# Designing an antibody Fv against CsbD

The target is general stress protein CsbD from Hyphomicrobiaceae: MTDNAQAQKNTQTNTASPSGMRGEIEQKWGKFSHQEIRALKDNADLVSQVQSKYSLDHEEAKREVDAFANGRQL

The starting Fv, numbered sequentially along its heavy (H:) and light (L:) chains, is: VH: QVQLVQSGAEVKKPGSSVKVSCKASGYTDDVYSIHWVRQAPGQGLEWMGWIRTYYDRTQYNEKFKGRVTITADKSTSTAYMELSSLRSEDTAVYYCARFERGIYYWGQGTTVTVSS VL: DIQMTQSPSSLSASVGDRVTITCKASQNIFIQLAWYQQKPGKAPKSLISSANKLLSGVPSRFSGSGSGTDFTLTISSLQPEDFATYFCQQRYSSTTTFGQGTKVEIK

Predicted starting complex, target first:
Amino acid sequence: MTDNAQAQKNTQTNTASPSGMRGEIEQKWGKFSHQEIRALKDNADLVSQVQSKYSLDHEEAKREVDAFANGRQL
Amino acid sequence: QVQLVQSGAEVKKPGSSVKVSCKASGYTDDVYSIHWVRQAPGQGLEWMGWIRTYYDRTQYNEKFKGRVTITADKSTSTAYMELSSLRSEDTAVYYCARFERGIYYWGQGTTVTVSS
Amino acid sequence: DIQMTQSPSSLSASVGDRVTITCKASQNIFIQLAWYQQKPGKAPKSLISSANKLLSGVPSRFSGSGSGTDFTLTISSLQPEDFATYFCQQRYSSTTTFGQGTKVEIK
């Protein structure tokens, strides 16, 4: 993993890797860009984006996001 | 832009089977679903089923009771729908629709005529 | 399955008229509703997704509204090229379903 190098080498704020729950989103759903992850407003927005990017119906996307979030909110 | 080209029109006898192909071209994602939707003359759209090739999953409209099989060949970017035990009421235009990044892209349709 | 019921089944209107088509779902589908236009002999064309999001290249005279079970497609000023059949589709469940269609005829 390069997470320590990325976190320690933060020389550009708009190029920094997401951390915390947003960093976990990047690891789980690779089709998101850093900019898109920063722009996520809430869990409902994440559901909508996962649905779109992964060609899922709403119910399936919501199940995946709910399981991932485990009670956490963006 | 994704484009879908379907195989040509078919005339079939009752009791036989038909297999329609749907080939995608252009810039495509590896995560998508292919839906098959048919439309009988003068009628509305009827969803038949989908395949999600990335997840190796399918789902079918129960109305067809196992007569429909949807498959895909990732190496040729082609999906297939096979409908067996054809009846005259299966006469319709059959569409494939690729759902990718929130957008449906439709094929041109394939006319299947079932006549005795 | 989620039943989608459109009203009216058909209508006749003149160029310039405001046309309203409704779609009712048998259960809550939130905003997971799309609208399509279909001309004779052609594949359906996507107009609106997520109840009210106009797709790229679709004229601004088209708009969508609603959430839950009741949805509306509006054409603010009917044009000759809008003569077509319009369908709604729920994208909430894995067994997606379509309304029966609304045929818009030029008077």

All structures here are computed, so every effect on binding is a prediction rather than a measurement.

## CDR-H3 and the light-chain loops

Problem 1. H:Glu100, in CDR-H3, only grazes Ser55 in a target loop (residues without a prefix are the target's). What does H:E100V do?

Solution. The variant is expected to be a weaker binder than the start. It has no reliable pose, so contacts cannot explain why.

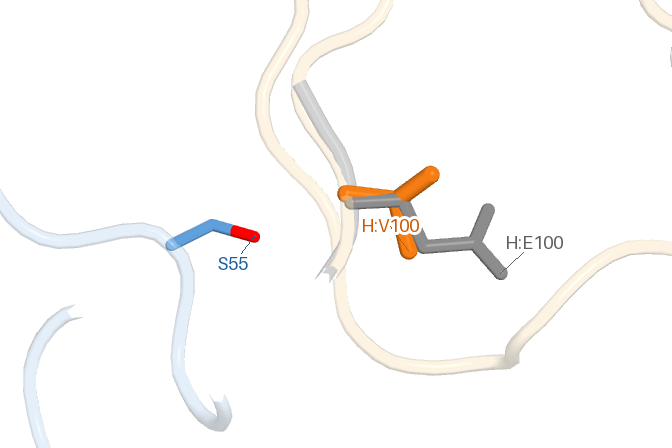
H:E100V near Ser55, with the old side chain gray, the new one orange and the target blue. Dashes in these pictures mark polar contacts in a single prediction; a bond that most other predictions lack is treated as absent in the text.

Problem 2. H:Tyr32 brushes Ser55. L:Gln32 hydrogen-bonds to Gln51 and His58 and rests against His58. L:Tyr92 packs against His58 and Glu59, with a backbone hydrogen bond to Glu59. How does H:Y32D/L:Q32H/L:Y92P fare?

Solution. Again a weaker binder is expected, with no dependable pose. Proline lacks a backbone NH and restricts the loop, which may disturb pairing with Glu59, but the mutations are not tested separately.

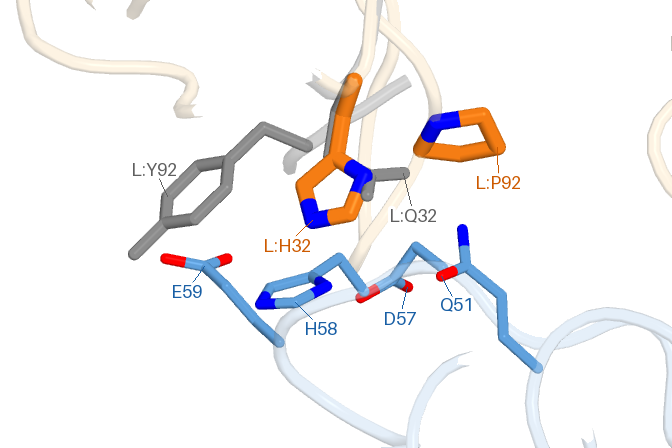
L:Q32H/L:Y92P laid onto the earlier pose, near Gln51, Asp57, His58 and Glu59.

Problem 3. H:Tyr55, in CDR-H2, packs against Leu56, and L:Gln32 bonds to Gln51 and His58. In CDR-L3, L:Arg91 skims Gln51, Asp57 and His58, while L:Ser94 skims Asp57 and Glu59. What follows from H:Y55W/L:Q32N/L:R91F/L:S94T?

Solution. This is expected to be a stronger binder and becomes the best design so far. H:Trp55 covers Tyr54, Leu56 and Glu64, and L:Asn32 keeps the Gln51 bond. L:Phe91 pairs backbone to backbone with His58, while L:Thr94 leans on Asp57 and makes a backbone hydrogen bond with Glu59. H:Arg57 gains a salt bridge to Glu64 as H:Arg52 loses one to Glu60. Broader packing and a better-seated CDR-L3 may both help, though no single mutation can claim the gain.

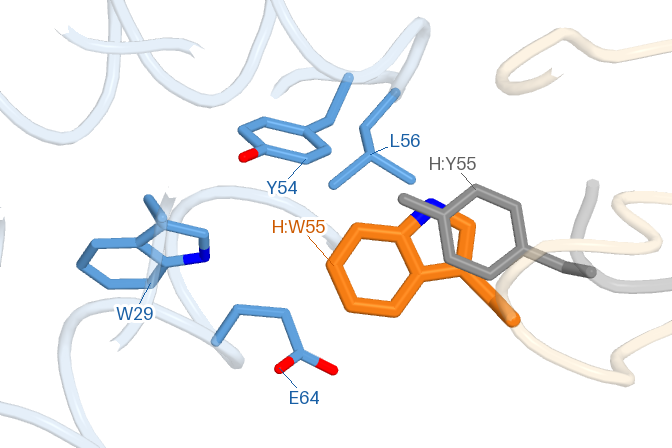
H:Y55W with Trp29, Tyr54, Leu56 and Glu64.

Problem 4. H:Gly102, in CDR-H3, makes only slight contact with Ser52. What happens with H:G102L?

Solution. A stronger binder is expected, and the mutation is kept. Leucine packs against the helical Gln51 and Ser52, probably filling space that glycine leaves empty. H:Arg101 gains a backbone hydrogen bond with Ser55, although CDR-H2 gives up some packing.

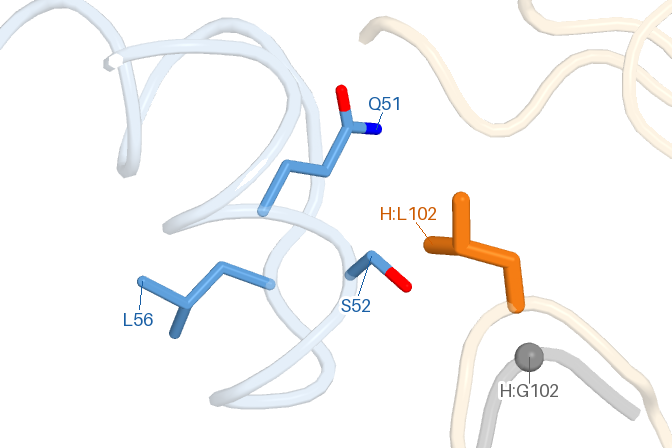
H:G102L near Gln51, Ser52 and Leu56, with the old binder laid onto the new pose.

Problem 5. L:Phe30, in CDR-L1, hardly reaches His58. What is the effect of L:F30E?

Solution. The variant is expected to be a stronger binder and is carried forward. Glutamate also hardly reaches His58, and the small shifts elsewhere do not explain the gain. A charged side chain may suit this rim position better than a greasy ring.

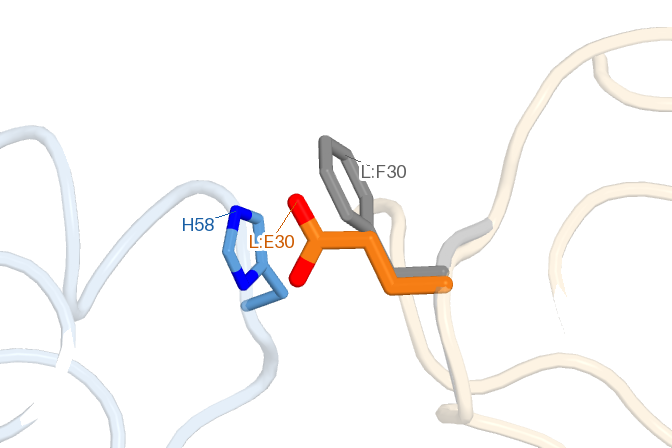
L:F30E beside His58.

## Around Glu60 and Ser55

Problem 6. H:Arg57, in CDR-H2, now has no lasting target contact. H:Arg101 makes its backbone bond with Ser55 but lies near the like-charged Lys31. L:Tyr92 packs against His58 and Glu59 and pairs with their backbones. What does H:R57K/H:R101T/L:Y92Q do?

Solution. The result is expected to be a much weaker binder than the best design so far. Yet H:Lys57 forms a salt bridge with Glu60, H:Thr101 keeps the Ser55 bond, and L:Gln92 keeps the backbone pairing and adds a hydrogen bond to His58. Position L:92 no longer packs against Glu59, and L:Ser93 loses its bond to that residue, but these changes hardly explain so large a drop.

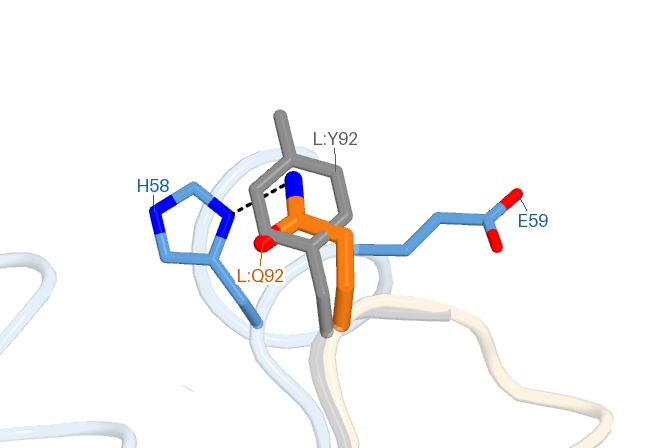
L:Y92Q with His58 and Glu59.

Problem 7. H:Arg57 remains without a steady partner. How does H:R57W alone fare?

Solution. It too is expected to be a far weaker binder, and no convincing pose emerges. A bulky, neutral ring may fit poorly by Glu60 and Glu64, where a flexible arginine can reach either acid.

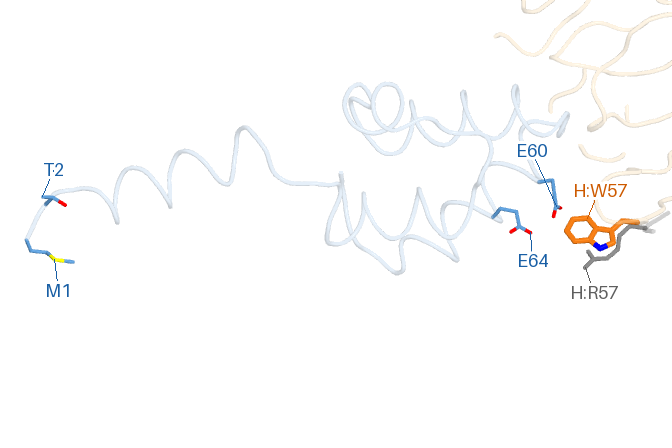
H:R57W with Met1, Thr2, Glu60 and Glu64.

Problem 8. H:Glu100 still just grazes Ser55, but now has H:Leu102 nearby. What does H:E100V do here?

Solution. A weaker binder is expected, so glutamate stays. Valine also just grazes Ser55. H:Arg57 gains a salt bridge to Glu64 while H:Asp29 loses its bridge to Lys31, so the cost may be indirect.

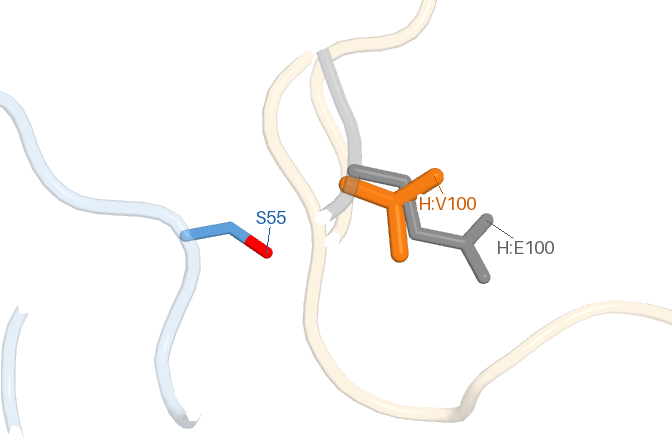
H:E100V beside Ser55.

Problem 9. L:Asn52, in CDR-L2, makes no consistent contact with the target. What about L:N52S?

Solution. The variant is expected to bind about as well, and asparagine stays. Serine makes no consistent contact either, suggesting that this position lies outside the interface.

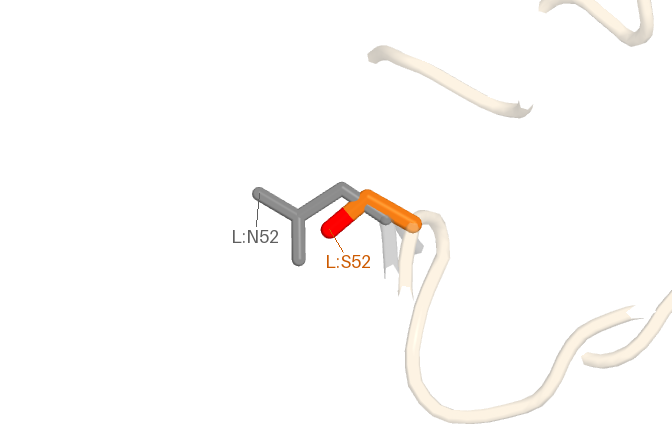
L:N52S, with no target residue close enough to draw.

Problem 10. H:Glu100 grazes Ser55, H:Arg101 bonds to it near Lys31, and L:Asn52 has no regular partner. What comes of H:E100V/H:R101Q/L:N52S?

Solution. This combination is expected to be a weaker binder and is dropped. H:Gln101 only brushes Ser52 and Ser55, losing the backbone bond, although H:Ser33, H:Arg52 and H:Phe99 gain bonds to Ser55. Valine alone is already unfavorable in this background, so glutamine cannot be singled out.

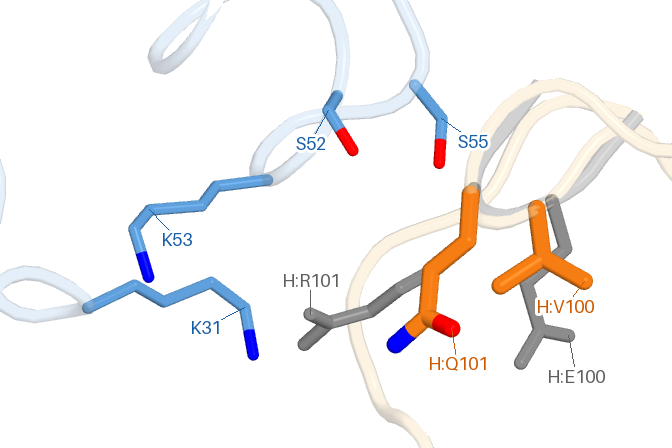
H:R101Q/H:E100V with Lys31, Ser52, Lys53 and Ser55.

## CDR-H2 and CDR-L3

Problem 11. H:Thr53 has no steady contact, H:Trp55 lies against Tyr54 and Leu56, and H:Glu100 grazes Ser55. What does H:T53P/H:W55N/H:E100V do?

Solution. The variant is expected to be a stronger binder, and all three mutations are kept. Neither H:Pro53 nor H:Asn55 holds on to the target, but H:Val100 now makes a backbone hydrogen bond with Ser55. H:Tyr32 settles against Tyr54 and Ser55, and H:Trp50 against Glu60, while H:Arg52 loses its salt bridge to Asp57. A reshaped CDR-H2 may let the heavy chain sit differently, which could explain why valine is accommodated here after its earlier losses.

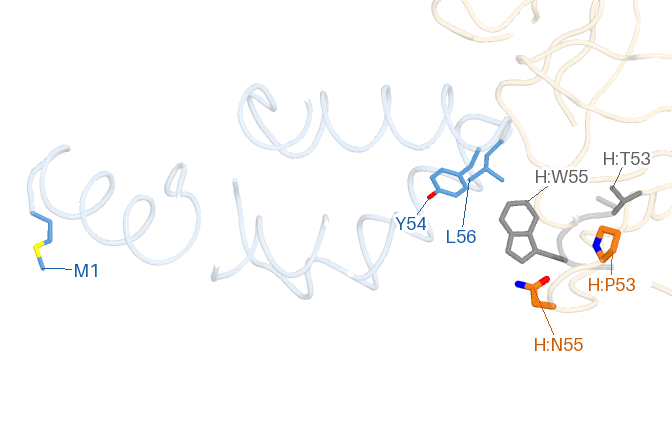
H:W55N/H:T53P with Met1, Tyr54 and Leu56.

Problem 12. H:Tyr54, in CDR-H2, just brushes Glu64. What is the effect of H:Y54L?

Solution. Little change in binding is expected, and tyrosine stays. Leucine makes no lasting contact, so the ring's light touch probably contributes little.

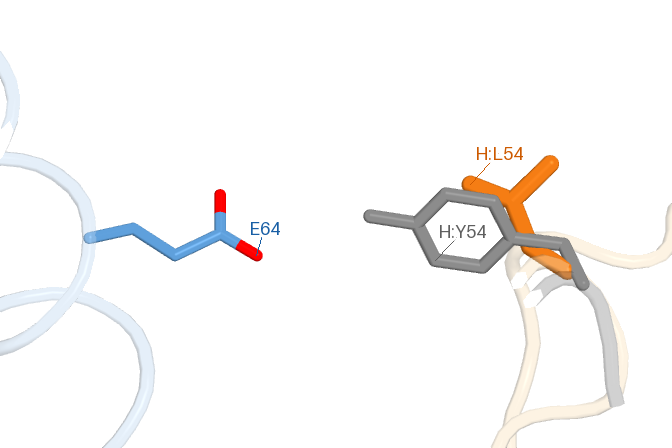
H:Y54L near Glu64.

Problem 13. H:Asn55 has no steady partner. Backbone hydrogen bonds link H:Val100 to Ser55, L:Phe91 to His58, and L:Thr94 to Asp57 and Glu59. How does H:N55F/H:V100E/L:F91Y/L:T94S fare?

Solution. A much weaker binder is expected. H:Phe55 packs against Tyr54 and Leu56, L:Tyr91 keeps the His58 pairing, and L:Ser94 bonds to both acids. However, H:Glu100 lacks the Ser55 bond, and the packing by H:Tyr32 and H:Trp50 disappears. This largely undoes the rearrangement of step 11, a plausible cause, though the light-chain mutations may contribute.

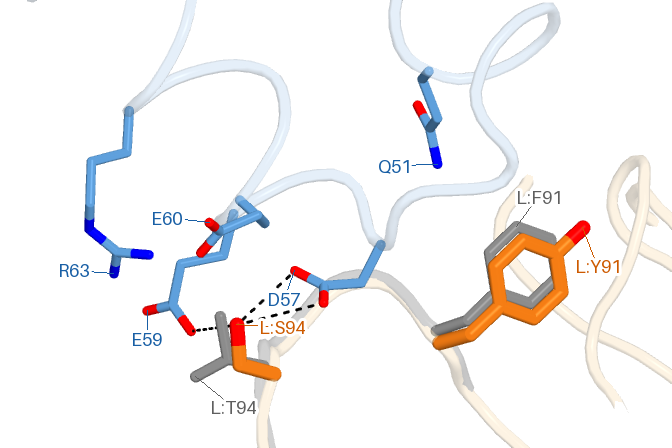
L:T94S/L:F91Y with Gln51, Asp57, Glu59, Glu60 and Arg63.

Problem 14. L:Tyr92 rests on His58 and pairs with the backbones of His58 and Glu59. What does L:Y92F do?

Solution. Binding is expected to be about the same, so tyrosine is retained. Phenylalanine makes the same contacts, suggesting that the hydroxyl is dispensable.

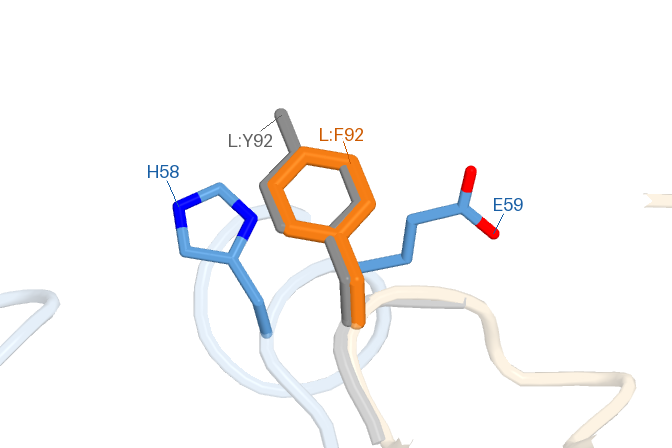
L:Y92F with His58 and Glu59.

Problem 15. H:Arg52 packs against Leu56 and forms a salt bridge with Glu64. L:Tyr92 holds His58 and Glu59, and L:Thr94 bonds to Asp57 and Glu59. What follows from H:R52W/L:Y92K/L:T94H?

Solution. This is expected to be a far weaker binder, with no trustworthy pose. Removing a salt bridge while altering two CDR-L3 contact residues may be too disruptive, but their shares are unknown.

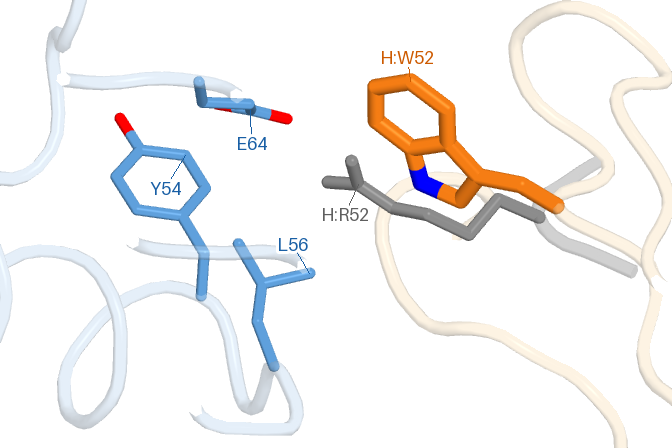
H:R52W laid onto the earlier pose, near Tyr54, Leu56 and Glu64.

## The whole interface

The best design comes from step 11 and carries H:T53P/H:Y55N/H:E100V/H:G102L/L:F30E/L:Q32N/L:R91F/L:S94T. It is expected to be a much stronger binder than the start, and its modeled interface is confident.

Its sequence is: VH: QVQLVQSGAEVKKPGSSVKVSCKASGYTDDVYSIHWVRQAPGQGLEWMGWIRPYNDRTQYNEKFKGRVTITADKSTSTAYMELSSLRSEDTAVYYCARFVRLIYYWGQGTTVTVSS VL: DIQMTQSPSSLSASVGDRVTITCKASQNIEINLAWYQQKPGKAPKSLISSANKLLSGVPSRFSGSGSGTDFTLTISSLQPEDFATYFCQQFYSTTTTFGQGTKVEIK

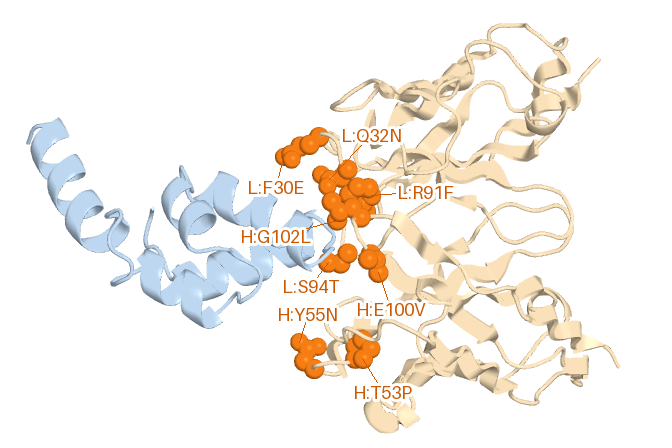
The final complex, with the target pale blue, the binder pale orange and side chains that differ from the start as orange spheres.

The predictions favor a binder that grips the Ser55–Asp57 loop and its flanking helices through backbone hydrogen bonds. H:Phe99 through H:Leu102 surround Ser55, while L:Phe91, L:Tyr92 and L:Thr94 follow Asp57, His58 and Glu59.

Among side chains, they favor leucine over glycine at H:102, against Gln51, and glutamate over phenylalanine at L:30. These are the gains traced to single mutations. Either tyrosine or phenylalanine serves at L:92 against His58, and L:Asn32 supplies a polar partner for Gln51. The rings of H:Tyr32 and H:Trp50 cover Tyr54 and Glu60. Charges are matched by H:Asp29 with Lys31, H:Arg52 with Glu64 and H:Arg57 with Glu60. Valine at H:100 is favored only in company with H:Pro53 and H:Asn55.

The predictions argue against tryptophan at H:57 and, less certainly because other mutations came along, against replacing H:Arg52, H:Arg101 or the ring at L:92. The swaps tried at H:54 and L:52 offer nothing, and extra contacts alone do not guarantee a stronger predicted binder.